Nanobody Recognition of an MmcQ/YjbR Family Protein

The target was an MmcQ/YjbR family DNA-binding protein: MDARAVQDLVLRLPGAEEHEGWAGQPAYKVRKKGFAYLSEDESTLFLKALREEQQAMIAENPEVYASWWESGRFGWLSIDLAGADDEEVAELITEAWRLNAPKYLIAQLEPE

The starting nanobody, numbered sequentially along its chain, was: EVQLVESGGGLVQAGGSLRLSCVASGIEDGLPLMAWYRQPPGNERDWVATIDPEGTYYADSVKGRFTVSRDNAKNTLYLQMNSLEPEDTATYYCWDPLDDIWGQGTLVTVSS

A model of the two together, with the target as the first chain:
């Protein structure tokens, strides 16, 4: 998956917005809180994740997934986009958004 | 809510060194991306340095003289400034781009 595919997927999520980071690289927010951003060269995606999910992904494929932050309930997962499975990355992006999204936006994605 | 507080500014002679700190509080999600900006008197804020999971990044004007680092256990961002020059005189701010939160700033004055 490349940076454009990430952008396309994120912007289909309810309430998700693209913002420019410190060097112009894309950062993604919902309800004014960041859940994803791209490295400056756009080869790596960083996602908010629950610690248990982060640990599971790293254990499964440490060549693609790494941990950046492990304090508290949440962490940040780093993903090598060239090596990652596209469907898996798409699920991870959706989960990162869900961690920040209010219930009414989650309901728009997951109808009853 | 996230709060950022800078400290360590002061008056220093050209050629000297100074270390700035930025302490983050109210953090539940971690701070994977943090940056230093500076505002010289009468000018706009300029980017100085950034740290993210992949490394550190510097404006050309400070490369080789400034080093950004962090202590994740203390939620603290540092800026080590060496070989200071009068043009480094500014109020220095730390920034959390994912939450769009700025510190109050710490003044650095470099005299000749």
């Amino acid at each position: 998956m490349d940076a454009r595919a990430v952008q396309d997927l994120v912007l289909r999520l309810p309430g998700a917005e693209e913002h420019e980071g410190w060097a112009g690289q894309p950062a993604y927010k919902v309800r004014k809180k960041g859940f994803a951003y791209l490295s400056e060269d756009e080869s790596t995606l960083f996602l908010k994740a629950l610690r248990e999910e982060q640990q599971a992904m790293i254990a499964e494929n440490p060549e693609v997934y790494a941990s950046w932050w492990e304090s508290g309930r949440f962490g940040w997962l780093s993903i090598d986009l060239a090596g990652a499975d596209d469907e898996e990355v798409a699920e991870l992006i959706t989960e990162a958004w869900r961690l920040n999204a209010p219930k009414y936006l989650i309901a728009q994605l997951e109808p009853e | 809510e996230v709060q950022l507080v800078e400290s360590g500014g002061g008056l220093v002679q050209a050629g000297g060194s100074l270390r700035l700190s930025c302490v983050a509080s109210g953090i539940e999600d971690g701070l994977p991306l943090m940056a230093w900006y500076r505002q010289p008197p009468g000018n706009e804020r300029d980017w100085v340095a950034t740290i993210d999971p992949e490394g550190t990044y510097y404006a050309d004007s400070v490369k080789g003289r400034f080093t950004v680092s962090r202590d994740n256990a203390k939620n603290t961002l540092y800026l080590q400034m060496n070989s200071l020059e009068p043009e480094d005189t500014a109020t220095y701010y730390c920034w959390d781009p994912l939450d769009d939160i700025w510190g109050q700033g710490t003044l650095v004055t470099v005299s000749s």

All structures were modeled, so every effect on binding is a prediction rather than a measurement.

The first trial changed G to W at position 30 and P to W at position 32, both in CDR1. Predicted affinity was lower. Neither the starting nanobody nor the variant settled into a reliable pose, so contacts offered no explanation. The starting sequence remained the working design.

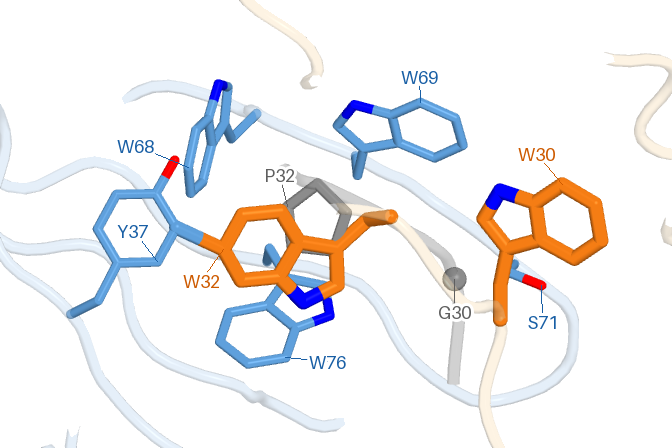
G to W at 30 and P to W at 32 near target W68, W69 and W76, with old side chains gray, new ones orange and target residues blue. These views use one predicted model apiece and draw its polar contacts as dashes; the description keeps to bonds found in a majority of the models.

The second trial changed P to F at position 97, in CDR3, and predicted affinity was much higher. A defined pose emerged, with F97 lying against target E20, G21, A27 and Y37 and its backbone hydrogen-bonded to target K29. The broad ring probably supplied an anchor that proline could not. The edit entered the working design.

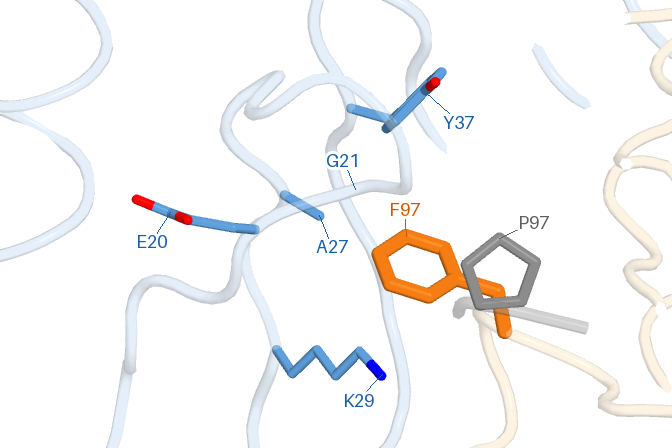
P to F at 97, with target E20, G21, A27, K29 and Y37.

The third trial combined P to A at position 32 with D to S at position 100, in CDR3. The pair gave higher predicted affinity and was kept. P32 had touched target W68, W69 and W76, whereas A32 met only W69. D100 had merely grazed target K29, but S100 hydrogen-bonded to it and to the backbone of target K32. Binder E28 also gained a salt bridge to target K48. Neither edit could be credited alone.

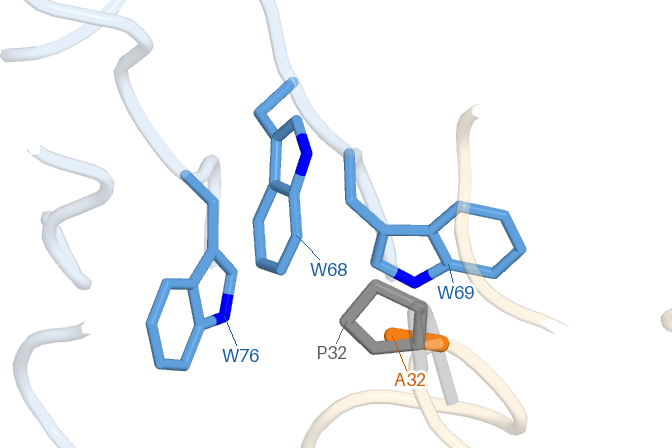
P to A at 32, with target W68, W69 and W76.

With S to E at position 100, the fourth trial yielded lower predicted affinity. Glutamate formed a salt bridge with target K29 and a hydrogen bond with H19, but lost serine's bond to the K32 backbone. Binder contacts with target W22 and W68 also lapsed. Complementary charge apparently did not repay these losses.

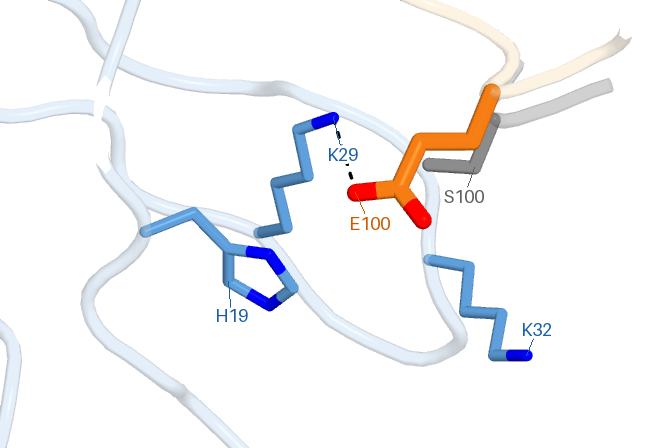
S to E at 100, with target H19, K29 and K32.

The fifth trial put F in place of S at position 100 and left predicted affinity essentially unchanged. The ring rested on target H19, K29 and K32, perhaps compensating through nonpolar contact for serine's lost hydrogen bonds. The working design retained serine.

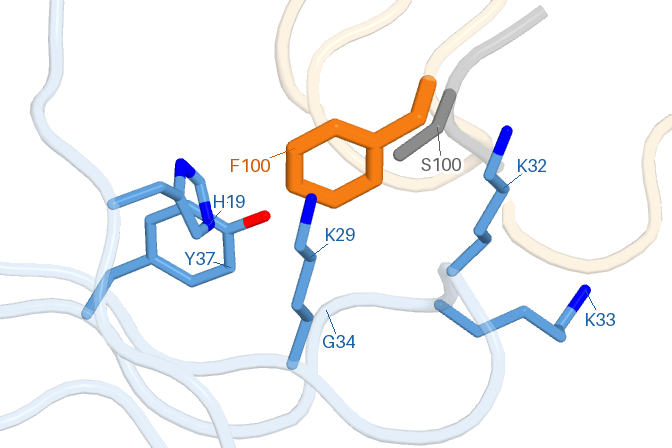
S to F at 100, with target H19, K29, K32 and their neighbors.

The sixth trial paired L to F at position 31, in CDR1, with D to N at position 52, in CDR2. Predicted affinity came out lower. Like leucine, F31 only brushed target W69, while N52 made less contact with target W22 than aspartate had. The bridge from binder E28 to target K48 disappeared, though which edit was responsible was unclear.

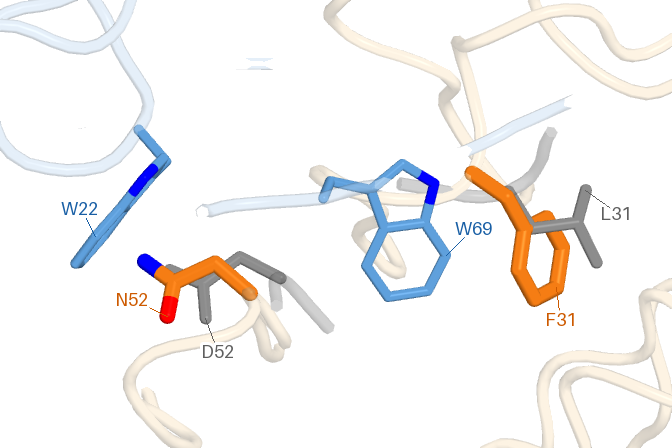
L to F at 31 and D to N at 52, with target W22 and W69.

In the seventh trial, A to F at position 32 led to lower predicted affinity. The ring extended alanine's contact with target W69 to W68 and W76, but binder E28 lost target K48 and binder E54 lost W68. Bulk among these tryptophans may have displaced other useful interactions.

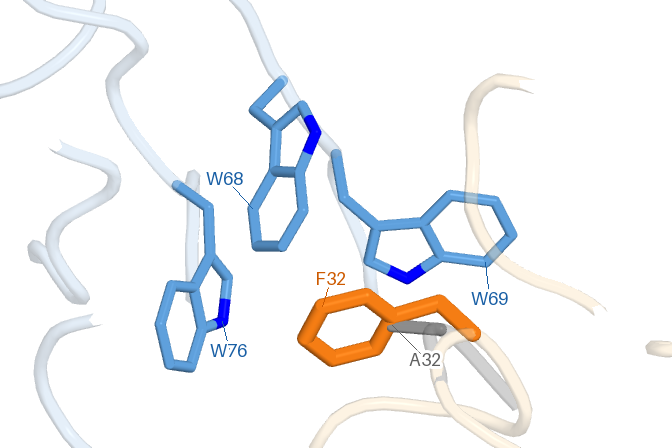
A to F at 32, with target W68, W69 and W76.

The eighth trial changed L to Y at position 98, in CDR3, and predicted affinity was far lower. Leucine had nestled against target Y37 and W76, with a main-chain hydrogen bond to G34. Tyrosine preserved all this and reached target W68 too, so the contacts did not account for the decline.

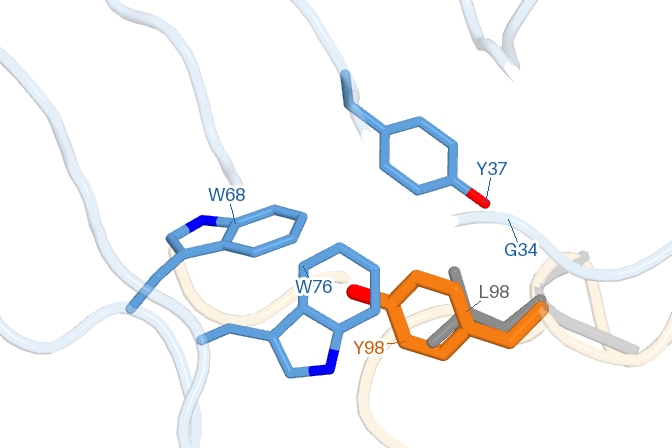
L to Y at 98, with target G34, Y37, W68 and W76.

The ninth trial changed D to R at position 29, in CDR1. Predicted affinity was much lower. Aspartate had formed a salt bridge with target K48, hydrogen-bonded to W76 and bonded through its backbone to W69. With arginine, no reliable pose remained, plausibly because a long, positive side chain could not replace a short acid beside lysine.

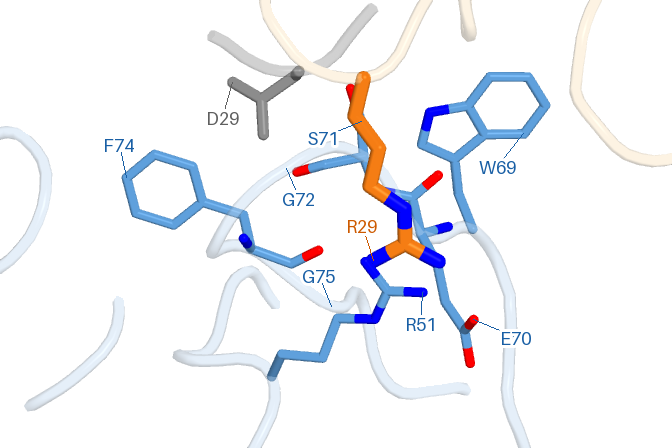
D to R at 29, overlaid on the earlier pose, with target R51, W69, S71 and F74.

The tenth trial joined A to F at position 32 with S to Q at position 100, giving far lower predicted affinity. F32 again met target W68, W69 and W76. Glutamine kept a hydrogen bond to target K29 but lost K32, and the backbone of binder F97 released K29. The drop exceeded that for F32 alone, suggesting that glutamine added a cost.

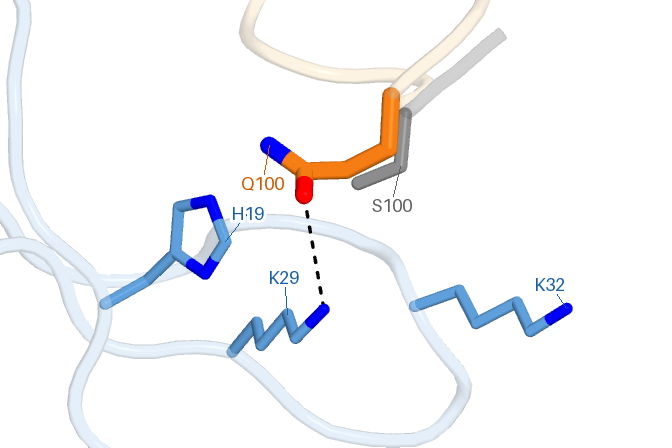
S to Q at 100, with target H19, K29 and K32.

For L to E at position 98, the eleventh trial, predicted affinity was much lower. Leucine's seat against target Y37 and W76 gave way to an uncertain pose. A carboxylate is costly to strip of water and was probably ill suited to these aromatic surfaces.

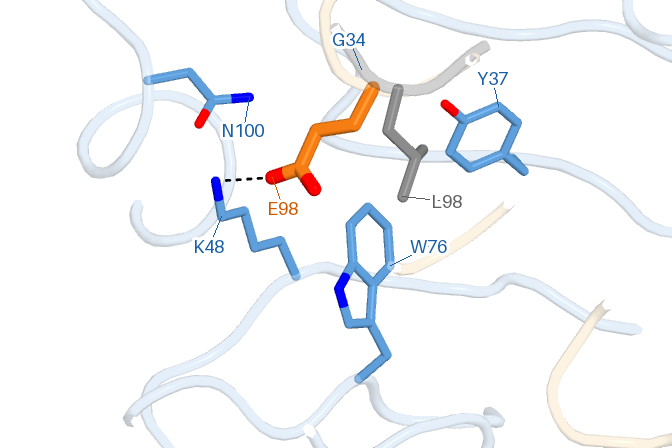
L to E at 98, with target G34, Y37, K48 and W76.

The twelfth trial made two CDR1 edits, D to L at position 29 and L to I at position 31. Predicted affinity was far lower, and the pose became unreliable. Leucine could not reproduce aspartate's polar bonds to target K48 and W76. That seemed the likelier cause, since L31 had scarcely met the target, but the edits were not separated.

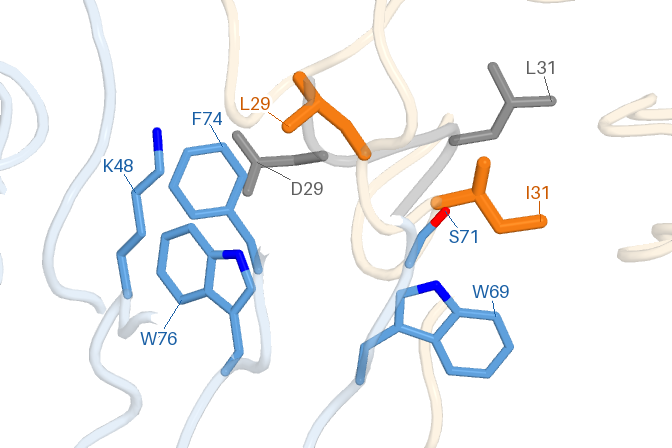
D to L at 29 and L to I at 31, with target K48, W69 and W76.

The thirteenth trial combined L to M at position 31 with P to K at position 53, in CDR2, and produced much lower predicted affinity. Position 31 stayed marginal. Lysine kept proline's contacts with target W68 and W69 and added a hydrogen bond to the W68 backbone, yet binder D52 and E54 lost their packing. Removing proline may have loosened the loop, although methionine could have contributed.

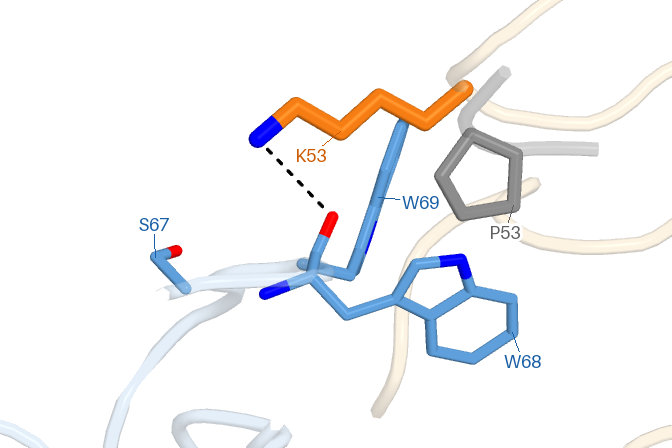
P to K at 53, with target S67, W68 and W69.

After L to T at position 98 in the fourteenth trial, predicted affinity was far lower. The main-chain bond to target G34 survived, but the shorter, more polar side chain no longer lay against Y37 or W76. The pose shifted and CDR1 lost contacts with target K48, S71 and W76, suggesting that leucine had helped position the whole binder.

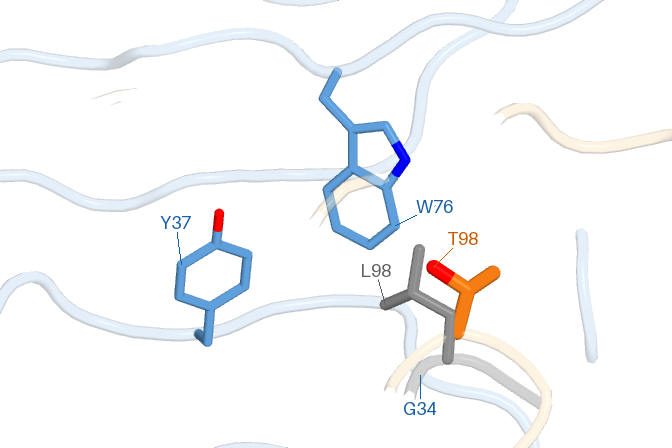
L to T at 98, with target G34, Y37 and W76.

The fifteenth trial changed D to A at position 52. Predicted affinity was higher, and the working design took up the edit. Aspartate had lain against target W22, while alanine made no lasting contact. Binder E54 exchanged packing against target W68 for a hydrogen bond. Removing a charge from beside an aromatic ring may have been worth more than the contact surrendered.

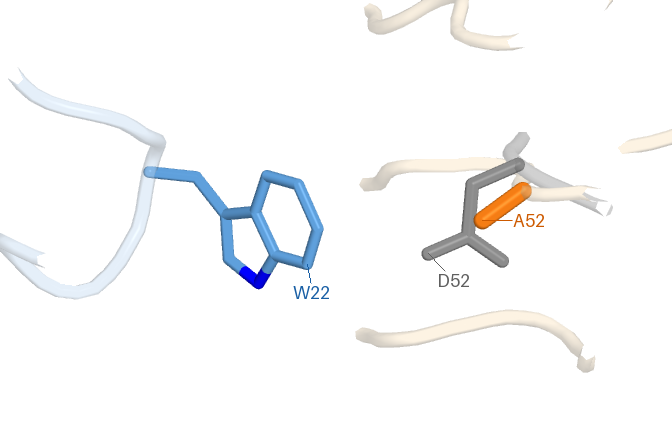
D to A at 52, with target W22.

In the sixteenth trial, L to K at position 98 resulted in lower predicted affinity. Lysine retained the main-chain bond to target G34 but lost leucine's contact with W76, and binder E28 again parted from target K48. A flexible, charged chain was apparently a poorer match for this site than leucine's compact hydrocarbon.

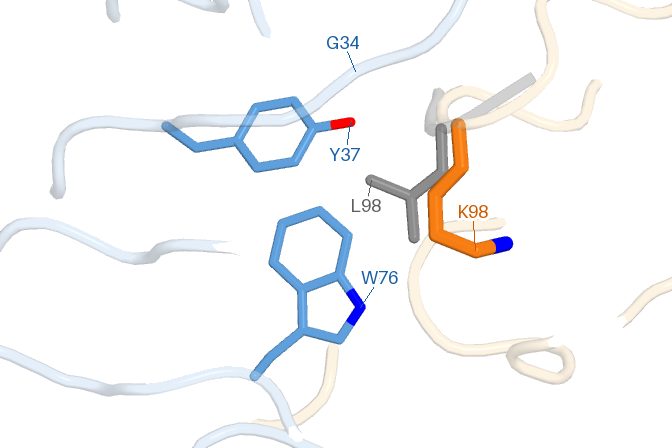
L to K at 98, with target G34, Y37 and W76.

The seventeenth trial changed D to T at position 29, and predicted affinity was much lower. Threonine kept the backbone bond to target W69 and touched F74, but lost the bonds to K48 and W76. Small size and polarity were seemingly insufficient without the carboxylate.

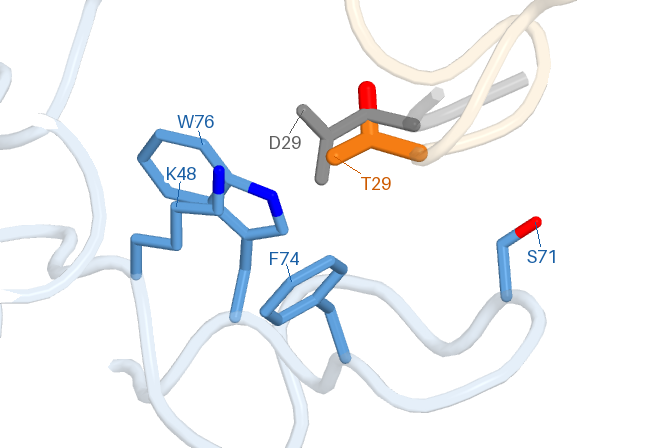
D to T at 29, with target K48, S71, F74 and W76.

The best design was that of the fifteenth trial, carrying A32, A52, F97 and S100. It had a well-defined modeled interface and far higher predicted affinity than the start: EVQLVESGGGLVQAGGSLRLSCVASGIEDGLALMAWYRQPPGNERDWVATIAPEGTYYADSVKGRFTVSRDNAKNTLYLQMNSLEPEDTATYYCWDFLDSIWGQGTLVTVSS

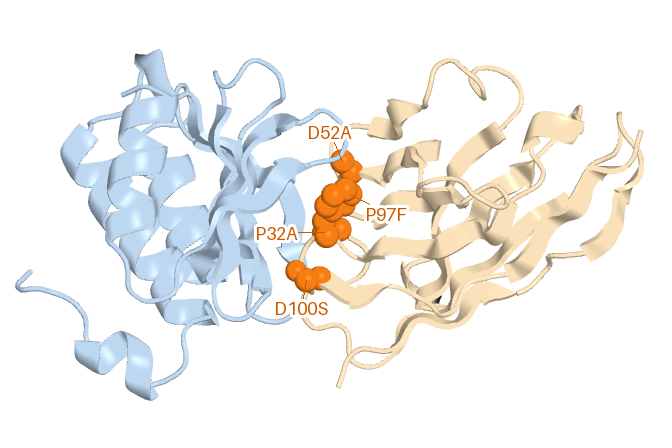
The final complex, with the target pale blue, the binder pale orange and the changed side chains as orange spheres.

For this target, the predictions favor a CDR3 with phenylalanine at 97 against target G21 and W22, and leucine at 98 against target W76, both also hydrogen-bonding through their backbones. In CDR1, they favor aspartate at 29, bonded to target K48 and W76. Binder E28 and D99 added salt bridges to target K48 and K33, while binder L33, W47, T50 and Y57 surrounded target W22, though these positions were never varied.

Around that core, the predictions favor alanine at 32 and 52, and retaining proline at 53 against target W68 and W69. Position 100 suited serine beside target K29 and K32 and tolerated phenylalanine. The choices to avoid are bulky rings at 32, long polar side chains at 100, loss of the acid at 29, and charged, small polar or tyrosine replacements at 98.